The site on gamma-glutamylcyclotransferase from Clostridium posed a mixed chemical problem. Aromatic and methionine side chains lay among charged residues and exposed loop backbone, so a binder had to cover nonpolar surface while leaving the polar groups with partners.

Target sequence: MIHPTEEKKVFVYGSLREGFFNYDKYLKNKVSPASLGEVNGKLFHLSHKGYPALLDGEDTVIGEIMTLKDFYEDIVSLDQMEGFRSFEDISINEYIRTTINVKNLETKAIENCYVYKYVDDNDKNFNSHAIYIHHGDWKKYMNSL

The starting design was a 67-residue minibinder with two helices: QRSIMDAITEALRNLLEKIRRHGASRSSSSRRSRGRRSDADEDAERKIRQKLEYIMWLLRKARRQQQ

Folding the sequences together gives this model.
Amino acid sequence: MIHPTEEKKVFVYGSLREGFFNYDKYLKNKVSPASLGEVNGKLFHLSHKGYPALLDGEDTVIGEIMTLKDFYEDIVSLDQMEGFRSFEDISINEYIRTTINVKNLETKAIENCYVYKYVDDNDKNFNSHAIYIHHGDWKKYMNSL
Amino acid sequence: QRSIMDAITEALRNLLEKIRRHGASRSSSSRRSRGRRSDADEDAERKIRQKLEYIMWLLRKARRQQQ
């Protein structure tokens, strides 16, 4: 079993998932094949924006693990798309890039991945427009529309 | 009673207004405050682009359902 310590992995749970509107532009041809994964958290659809928010929580949230072939170049593009600008000044971020332990549902291994968590404190419309996704799967939610 | 097509139309109207407001702000002579313009302009443009991508995805989905 190859240990992924030198691989740079991302966990995506929203519009970056295969079949959704940011995958082709930002990840297609830049990543390994996706594996299904799950994390602990709490997932919302932002009806005012059209993409999801991952917050801390105790629910199971479903997403995809992907390995970036050229992490340092590609992570800059993802940061820009997600509106992550600063580790030091959270008030200017839409999402913040951090890490999370992901259970790979194919291998059963726990993998540490980069993830973009939503900064709901910066969104005055969160409480009035966020739709809780109790089953934790944004792809399932969007396909049910 | 709203359809997916009505939701798309309303989202498009909202997006076009955001683009118009952003374009008017950039063309104003008062935008000589370069630092403030640069930060706000980049953020606004990013959000407009993401909303457009969402709308296009909705349009493709609606077309598949009705054809």

Every structure and binding effect described here was computed, and none was measured. Each trial altered the parent sequence, meaning the best design up to that point. Residues belong to the binder unless identified as the target's.

## Trial 1

According to the model, Y54→H with W57→Y likely diminished binding greatly. On helix 2, Y54 had rested against target F21, G50 and M142, while W57 covered target F20, F21 and M142 and hydrogen-bonded to the target G19 backbone. The variant could not be placed reliably. Shrinking both rings may have removed too much nonpolar contact.

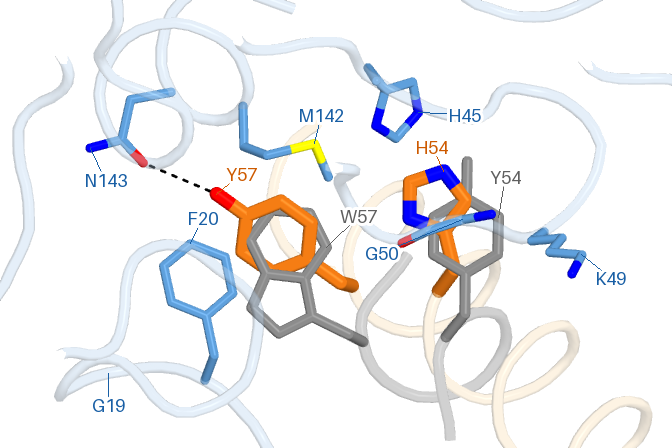
Y54→H and W57→Y near target G19, F20, G50 and M142, with old side chains in gray, new ones in orange and target residues in blue. Only one of the repeated predictions is pictured each time, with dashes for its possible hydrogen bonds; only those that persist from model to model count as bonds in the text.

## Trial 2

R31→K seemed not to matter for predicted binding and was not kept. The change preserved a positive charge in a loop, where neither side chain made lasting contact with the target.

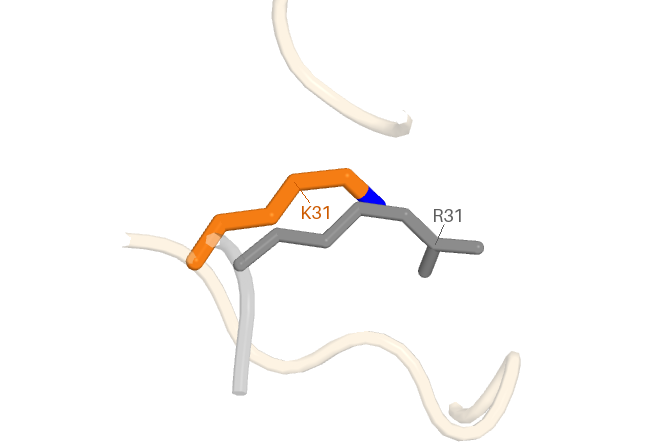
R31→K, with the old binder overlaid on the new pose and no target residue close enough to draw.

## Trial 3

Predicted affinity following K18→Y turned out higher, and the variant became the parent sequence. Neither residue touched the target consistently. Elsewhere on helix 1, however, E10 and N14 gained hydrogen bonds to target S47, and N14 settled against target H48, while Q50 on helix 2 released target N22 and M81. The tyrosine may have acted indirectly, by altering how helix 1 sat.

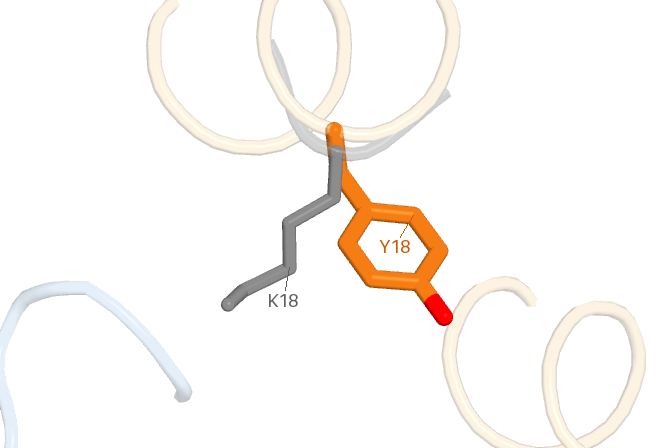
K18→Y, with the old binder overlaid on the new pose and no target residue within drawing range.

## Trial 4

In the variant carrying E10→R, R46→F, K51→R and Y54→F, the binder's modelled hold was weaker. Positions 10, 46 and 54 lost their hydrogen bonds to target S47, the Q80 backbone and H45, respectively. Packing of F46 on target M81 and of R51 on target K49 apparently did not compensate, although no single change could be blamed.

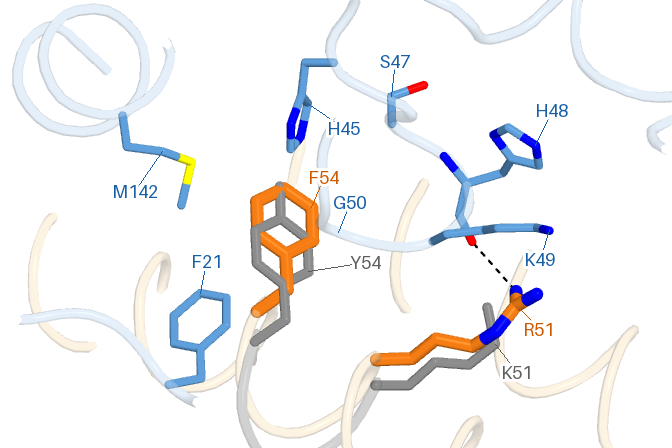
Y54→F and K51→R beside target F21, H45, H48, K49 and M142.

## Trial 5

The computed affinity conferred by N14→F and D39→I exceeded that of the parent sequence, and both were retained. F14 gave up the asparagine's hydrogen bond to the target S47 backbone but lay against target H129 as well as H48. An aromatic ring plausibly suited these histidines. Position 39 made no lasting contact, though an indirect contribution remained possible.

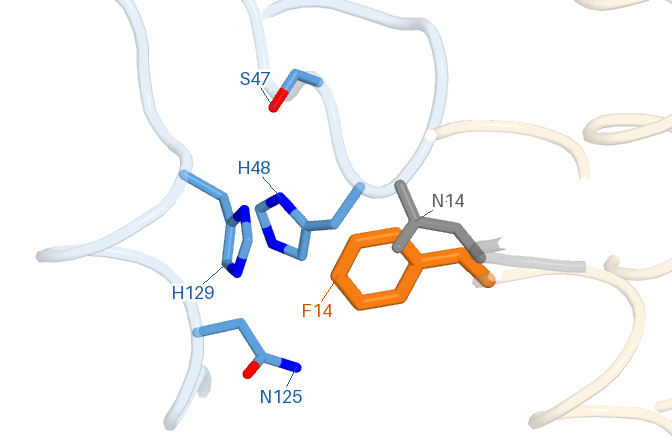
N14→F among target S47, H48, N125 and H129.

## Trial 6

The model indicated that Q50→R likely had little effect on binding, and it was not adopted. The glutamine had only grazed the target, whereas the arginine reached target Y51, the M81 backbone and, through a salt bridge, E82. These gains may have been offset as R46 lost its bond to target Q80 and K47 approached the like-charged target K49.

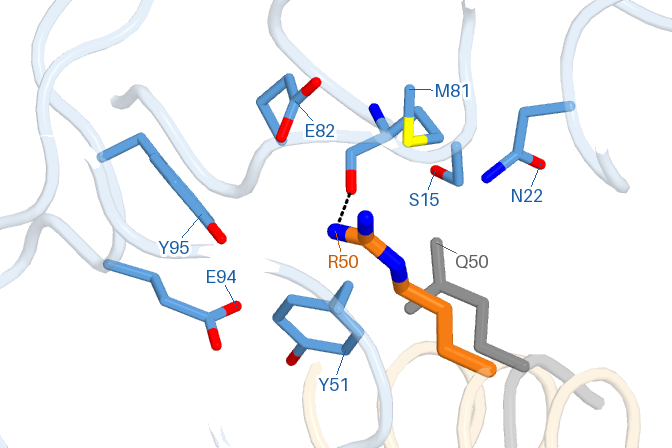
Q50→R near target N22, Y51, M81 and E82.

## Trial 7

F14→Q with D43→Q seemed to hurt predicted binding. Q14 still met target H48 but no longer H129, and neutral Q43 could not maintain the salt bridge to target R85. Either loss could have accounted for the decline.

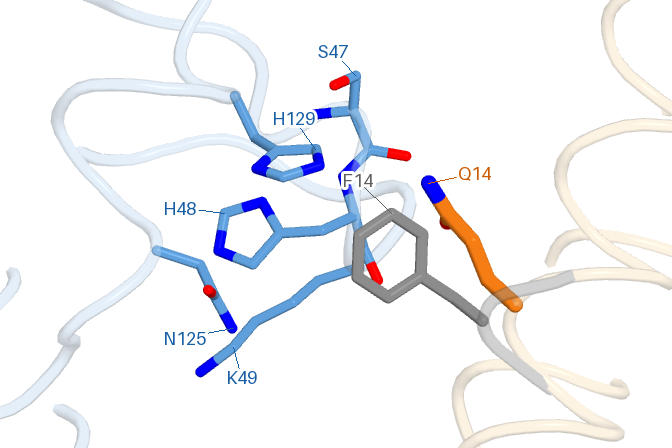
F14→Q beside target S47, H48 and H129.

## Trial 8

Modelled affinity following F14→H, R49→Q, Q50→L and Y54→H was essentially unchanged, so the parent sequence stood. H14 lost target H129, and H54 lost target H45 and M142. In exchange, Q49 removed a positive charge near target K25, and L50 nestled against target Y51 and M81. Gains and losses may have cancelled.

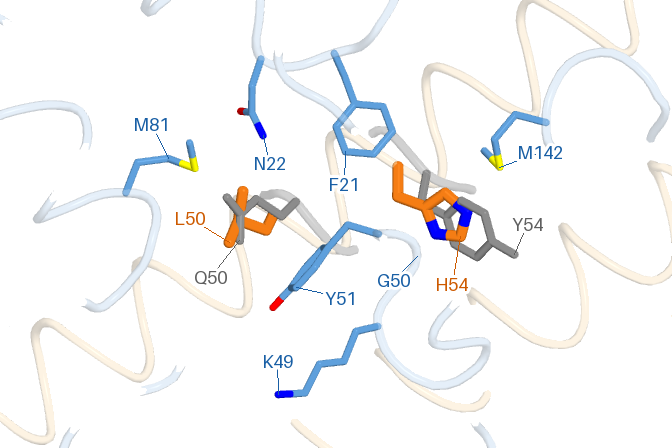
Y54→H and Q50→L with target F21, G50, Y51, M81 and M142.

## Trial 9

With R46→Y and Y54→V, the binder's predicted hold was far weaker, and no dependable placement emerged. R46 had engaged target Q80 and M81, and Y54 had spanned target F21, H45, G50 and M142. Valine is probably too short for that span and is a poor helix former, but its effect was not separated from the loss of the arginine.

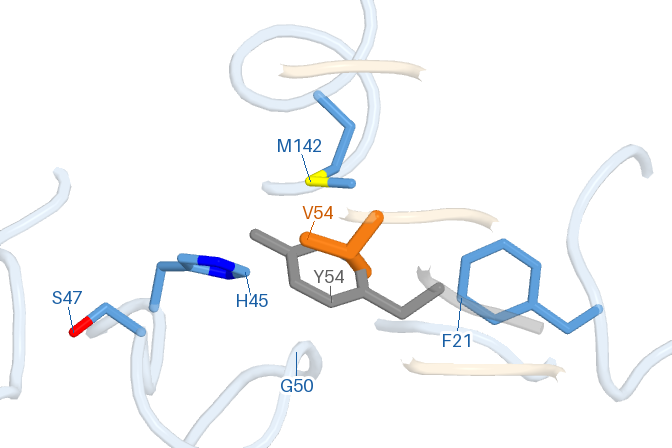
Y54→V near target F21, H45, G50 and M142.

## Trial 10

The affinity expected from G23→A and K61→T surpassed that of the parent sequence, and both were carried forward. The contacts did not explain this: T61 stayed against target L145 but lost the lysine's hydrogen bonds to the target N143 and L145 backbone. Alanine, which made no lasting target contact, may have stabilized helix 1 relative to glycine.

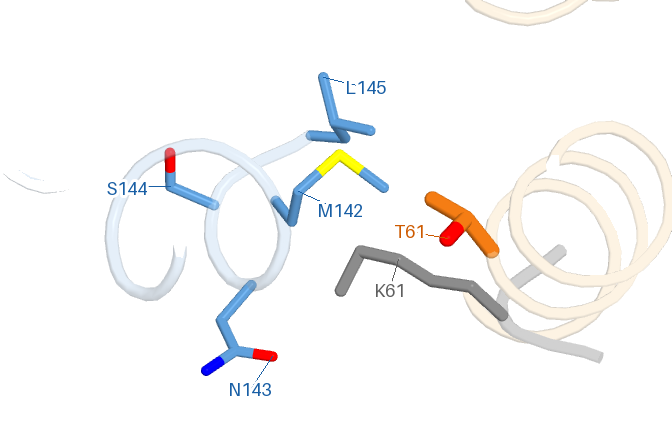
K61→T beside target M142, N143, S144 and L145.

## Trial 11

By the model's account, E53→G likely left binding about the same, and the parent sequence was retained. The glutamate had leaned on target F21, which glycine scarcely reached, suggesting that this contact contributed little.

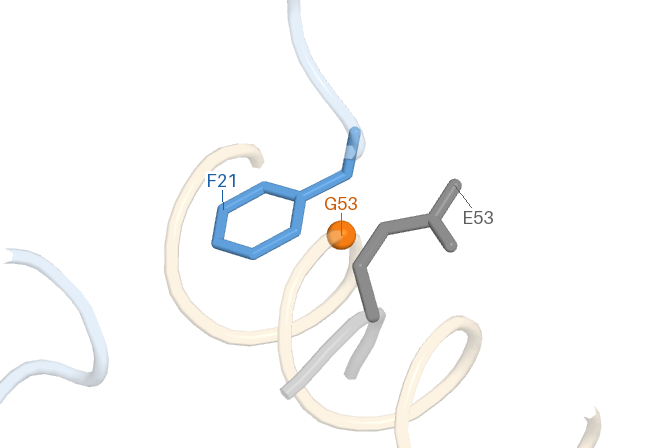
E53→G next to target F21.

## Trial 12

W57→L appeared to make little difference to predicted binding and was set aside. Leucine still covered target F20, F21 and M142, without the tryptophan's hydrogen bond to the target M142 backbone. Nonpolar coverage therefore seemed more important here than the indole ring itself.

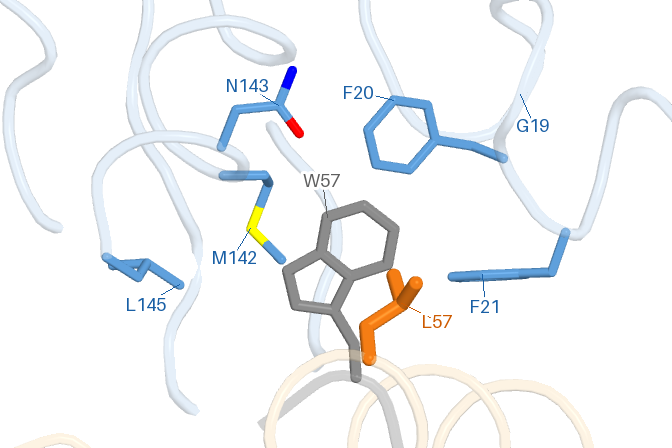
W57→L with target G19, F20, F21 and M142.

## Trial 13

Computed affinity following K47→Y, K51→M, E53→G and Q65→R came out higher, and all entered the parent sequence. Y47 traded the lysine's bonds with target Y51 and E94 for a hydrogen bond to the target H48 backbone, previously the partner of K51. Both Y47 and M51 lay against target K49, where uncharged side chains may have been better neighbours than lysines. R65 bonded to the backbone of target N143 as well as L145, while G53 hardly reached target F21. The individual contributions were not resolved.

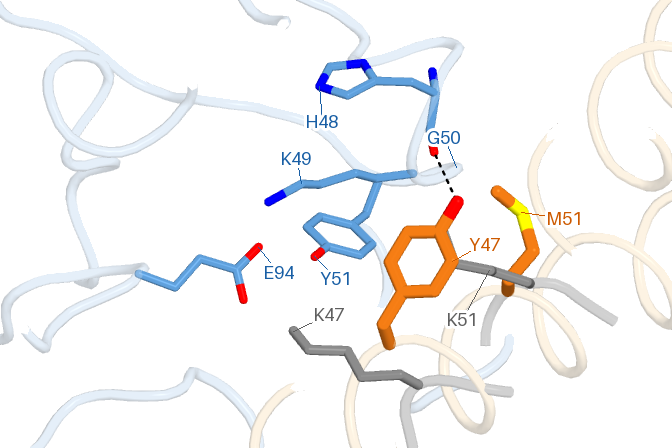
K47→Y and K51→M near target H48, K49, Y51 and E94.

## Trial 14

In the variant with E10→R and R46→H, the modelled grip on the target was weaker. Position 10 only brushed target S47 before and after. H46 engaged target M81 but lost target G83 and the salt bridge to target E94, and the bridge from E42 to target R85 also disappeared. The contacts pointed toward position 46, although neither change was tested alone.

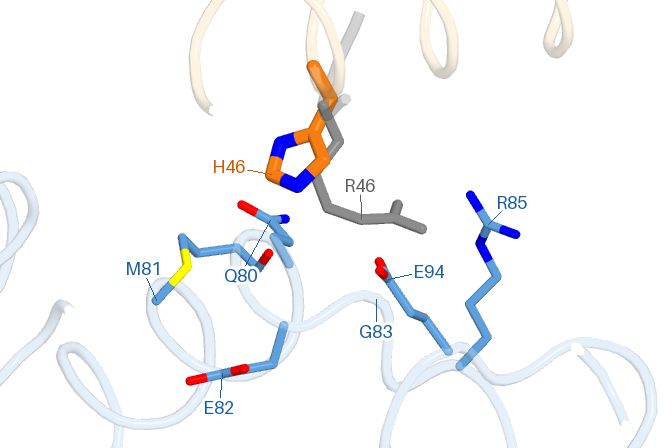
R46→H among target M81, G83, R85 and E94.

## Trial 15

The predicted affinity conferred by R2→P and A40→Q roughly equalled that of the parent sequence, and neither was kept. R2 had made only glancing contact with target S47, I131, Y141 and L145, of which proline retained the last. Position 40 remained outside the interface.

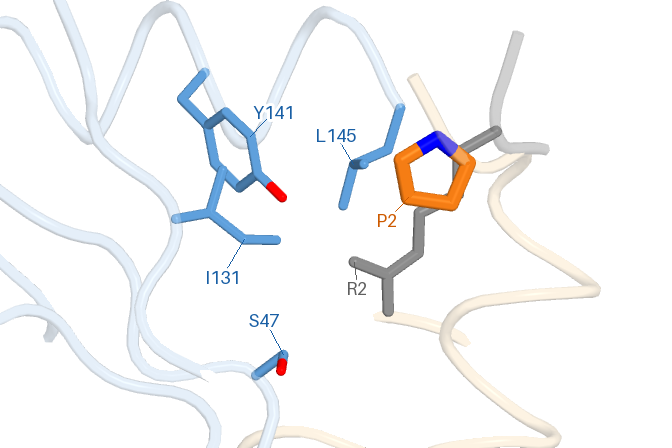
R2→P with target S47, I131, Y141 and L145.

## Trial 16

The model suggested that R2→P with L12→R likely reduced binding severely, and the variant had no reliable placement. Because proline had been tolerated in the preceding trial, L12→R was the likelier cause. L12 had no lasting target contact, so a charge there may have disrupted the binder's own packing.

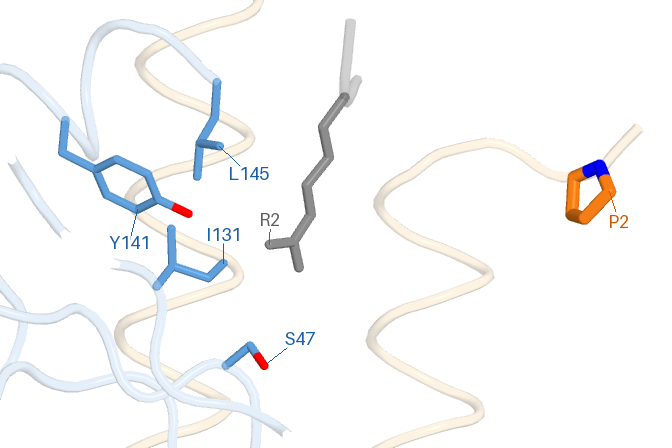
R2→P near target S47, I131, Y141 and L145, with the variant overlaid on the earlier design's pose.

## Trial 17

Together, R2→Y, E10→K, Q50→E and M51→Y seemed to hurt predicted binding badly. The contacts gave no clear reason. Y2 met target L145, K10 bonded to target S47 and H129, E50 kept the glutamine's partners, and the binder's new Y51 spread across target S47 to G50. F14 did lose target S47, and crowding there or partial burial of the E50 charge may have been costly.

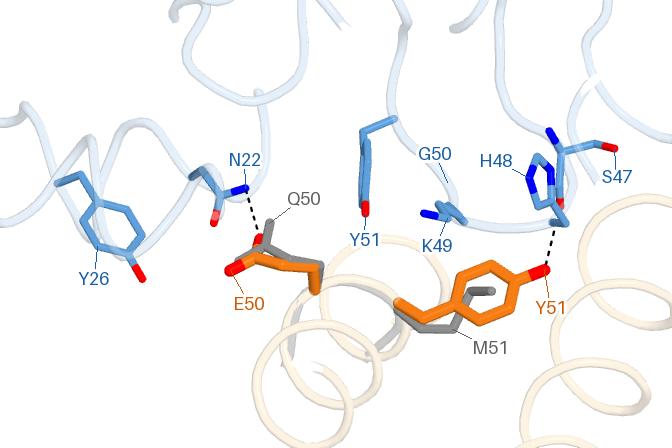
Q50→E and M51→Y beside target N22, S47, H48, K49, G50 and Y51.

## Trial 18

Expected affinity following R34→P proved about the same, and the change was not adopted. This loop position had no lasting target contact in either form, and a new contact between I39 and target I92 brought no evident benefit.

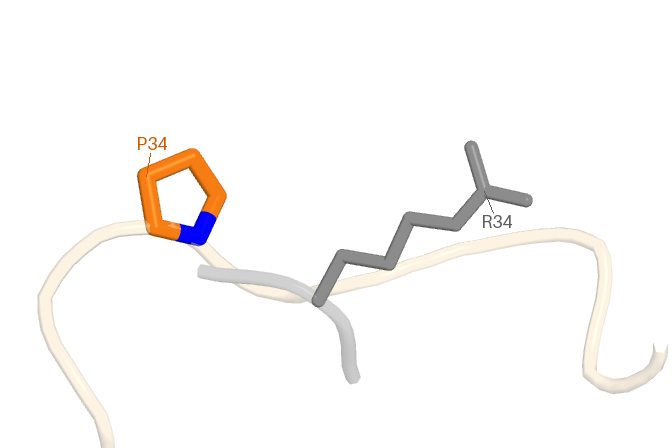
R34→P, with the old binder overlaid on the new pose and no target residue near enough to show.

## Final design

The best design arose in trial 13 and was predicted to bind far better than the start, with a confidently modelled interface. It carried N14→F, K18→Y, G23→A, D39→I, K47→Y, K51→M, E53→G, K61→T and Q65→R.

Final sequence: QRSIMDAITEALRFLLEYIRRHAASRSSSSRRSRGRRSIADEDAERYIRQMLGYIMWLLRTARRRQQ

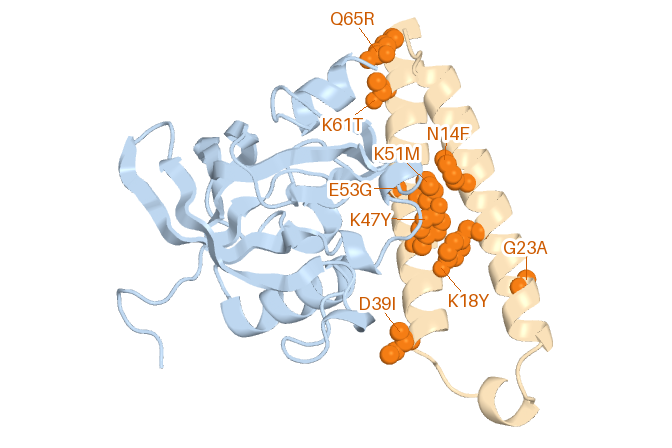
The final complex, with the target in pale blue, the binder in pale orange and side chains that differ from the start as orange spheres.

## What the predictions favored

Helix 2 carried most of the interface. The predictions favored substantial nonpolar side chains over target F20, F21 and M142: tyrosine at position 54, which also bonded to target H45, and tryptophan or leucine at 57. Near target H48, they favored designs with phenylalanine at 14, reaching target H129, and uncharged tyrosine and methionine at 47 and 51 along target K49. Polar contacts completed the preferred interface, pairing R46 with target E94, acidic E42 and D43 with target R85, Q50 with target N22, and R65 with the backbone of the target's C-terminal end.

The predictions disfavored shrinking positions 54 and 57 together. Variants that replaced R46, lost F14 and D43 together, or put a positive charge at 10 or 12 also fared worse, although each contained more than one change. Additional contacts alone did not ensure better predicted binding, whereas tyrosine at 18 improved it without steadily touching the target.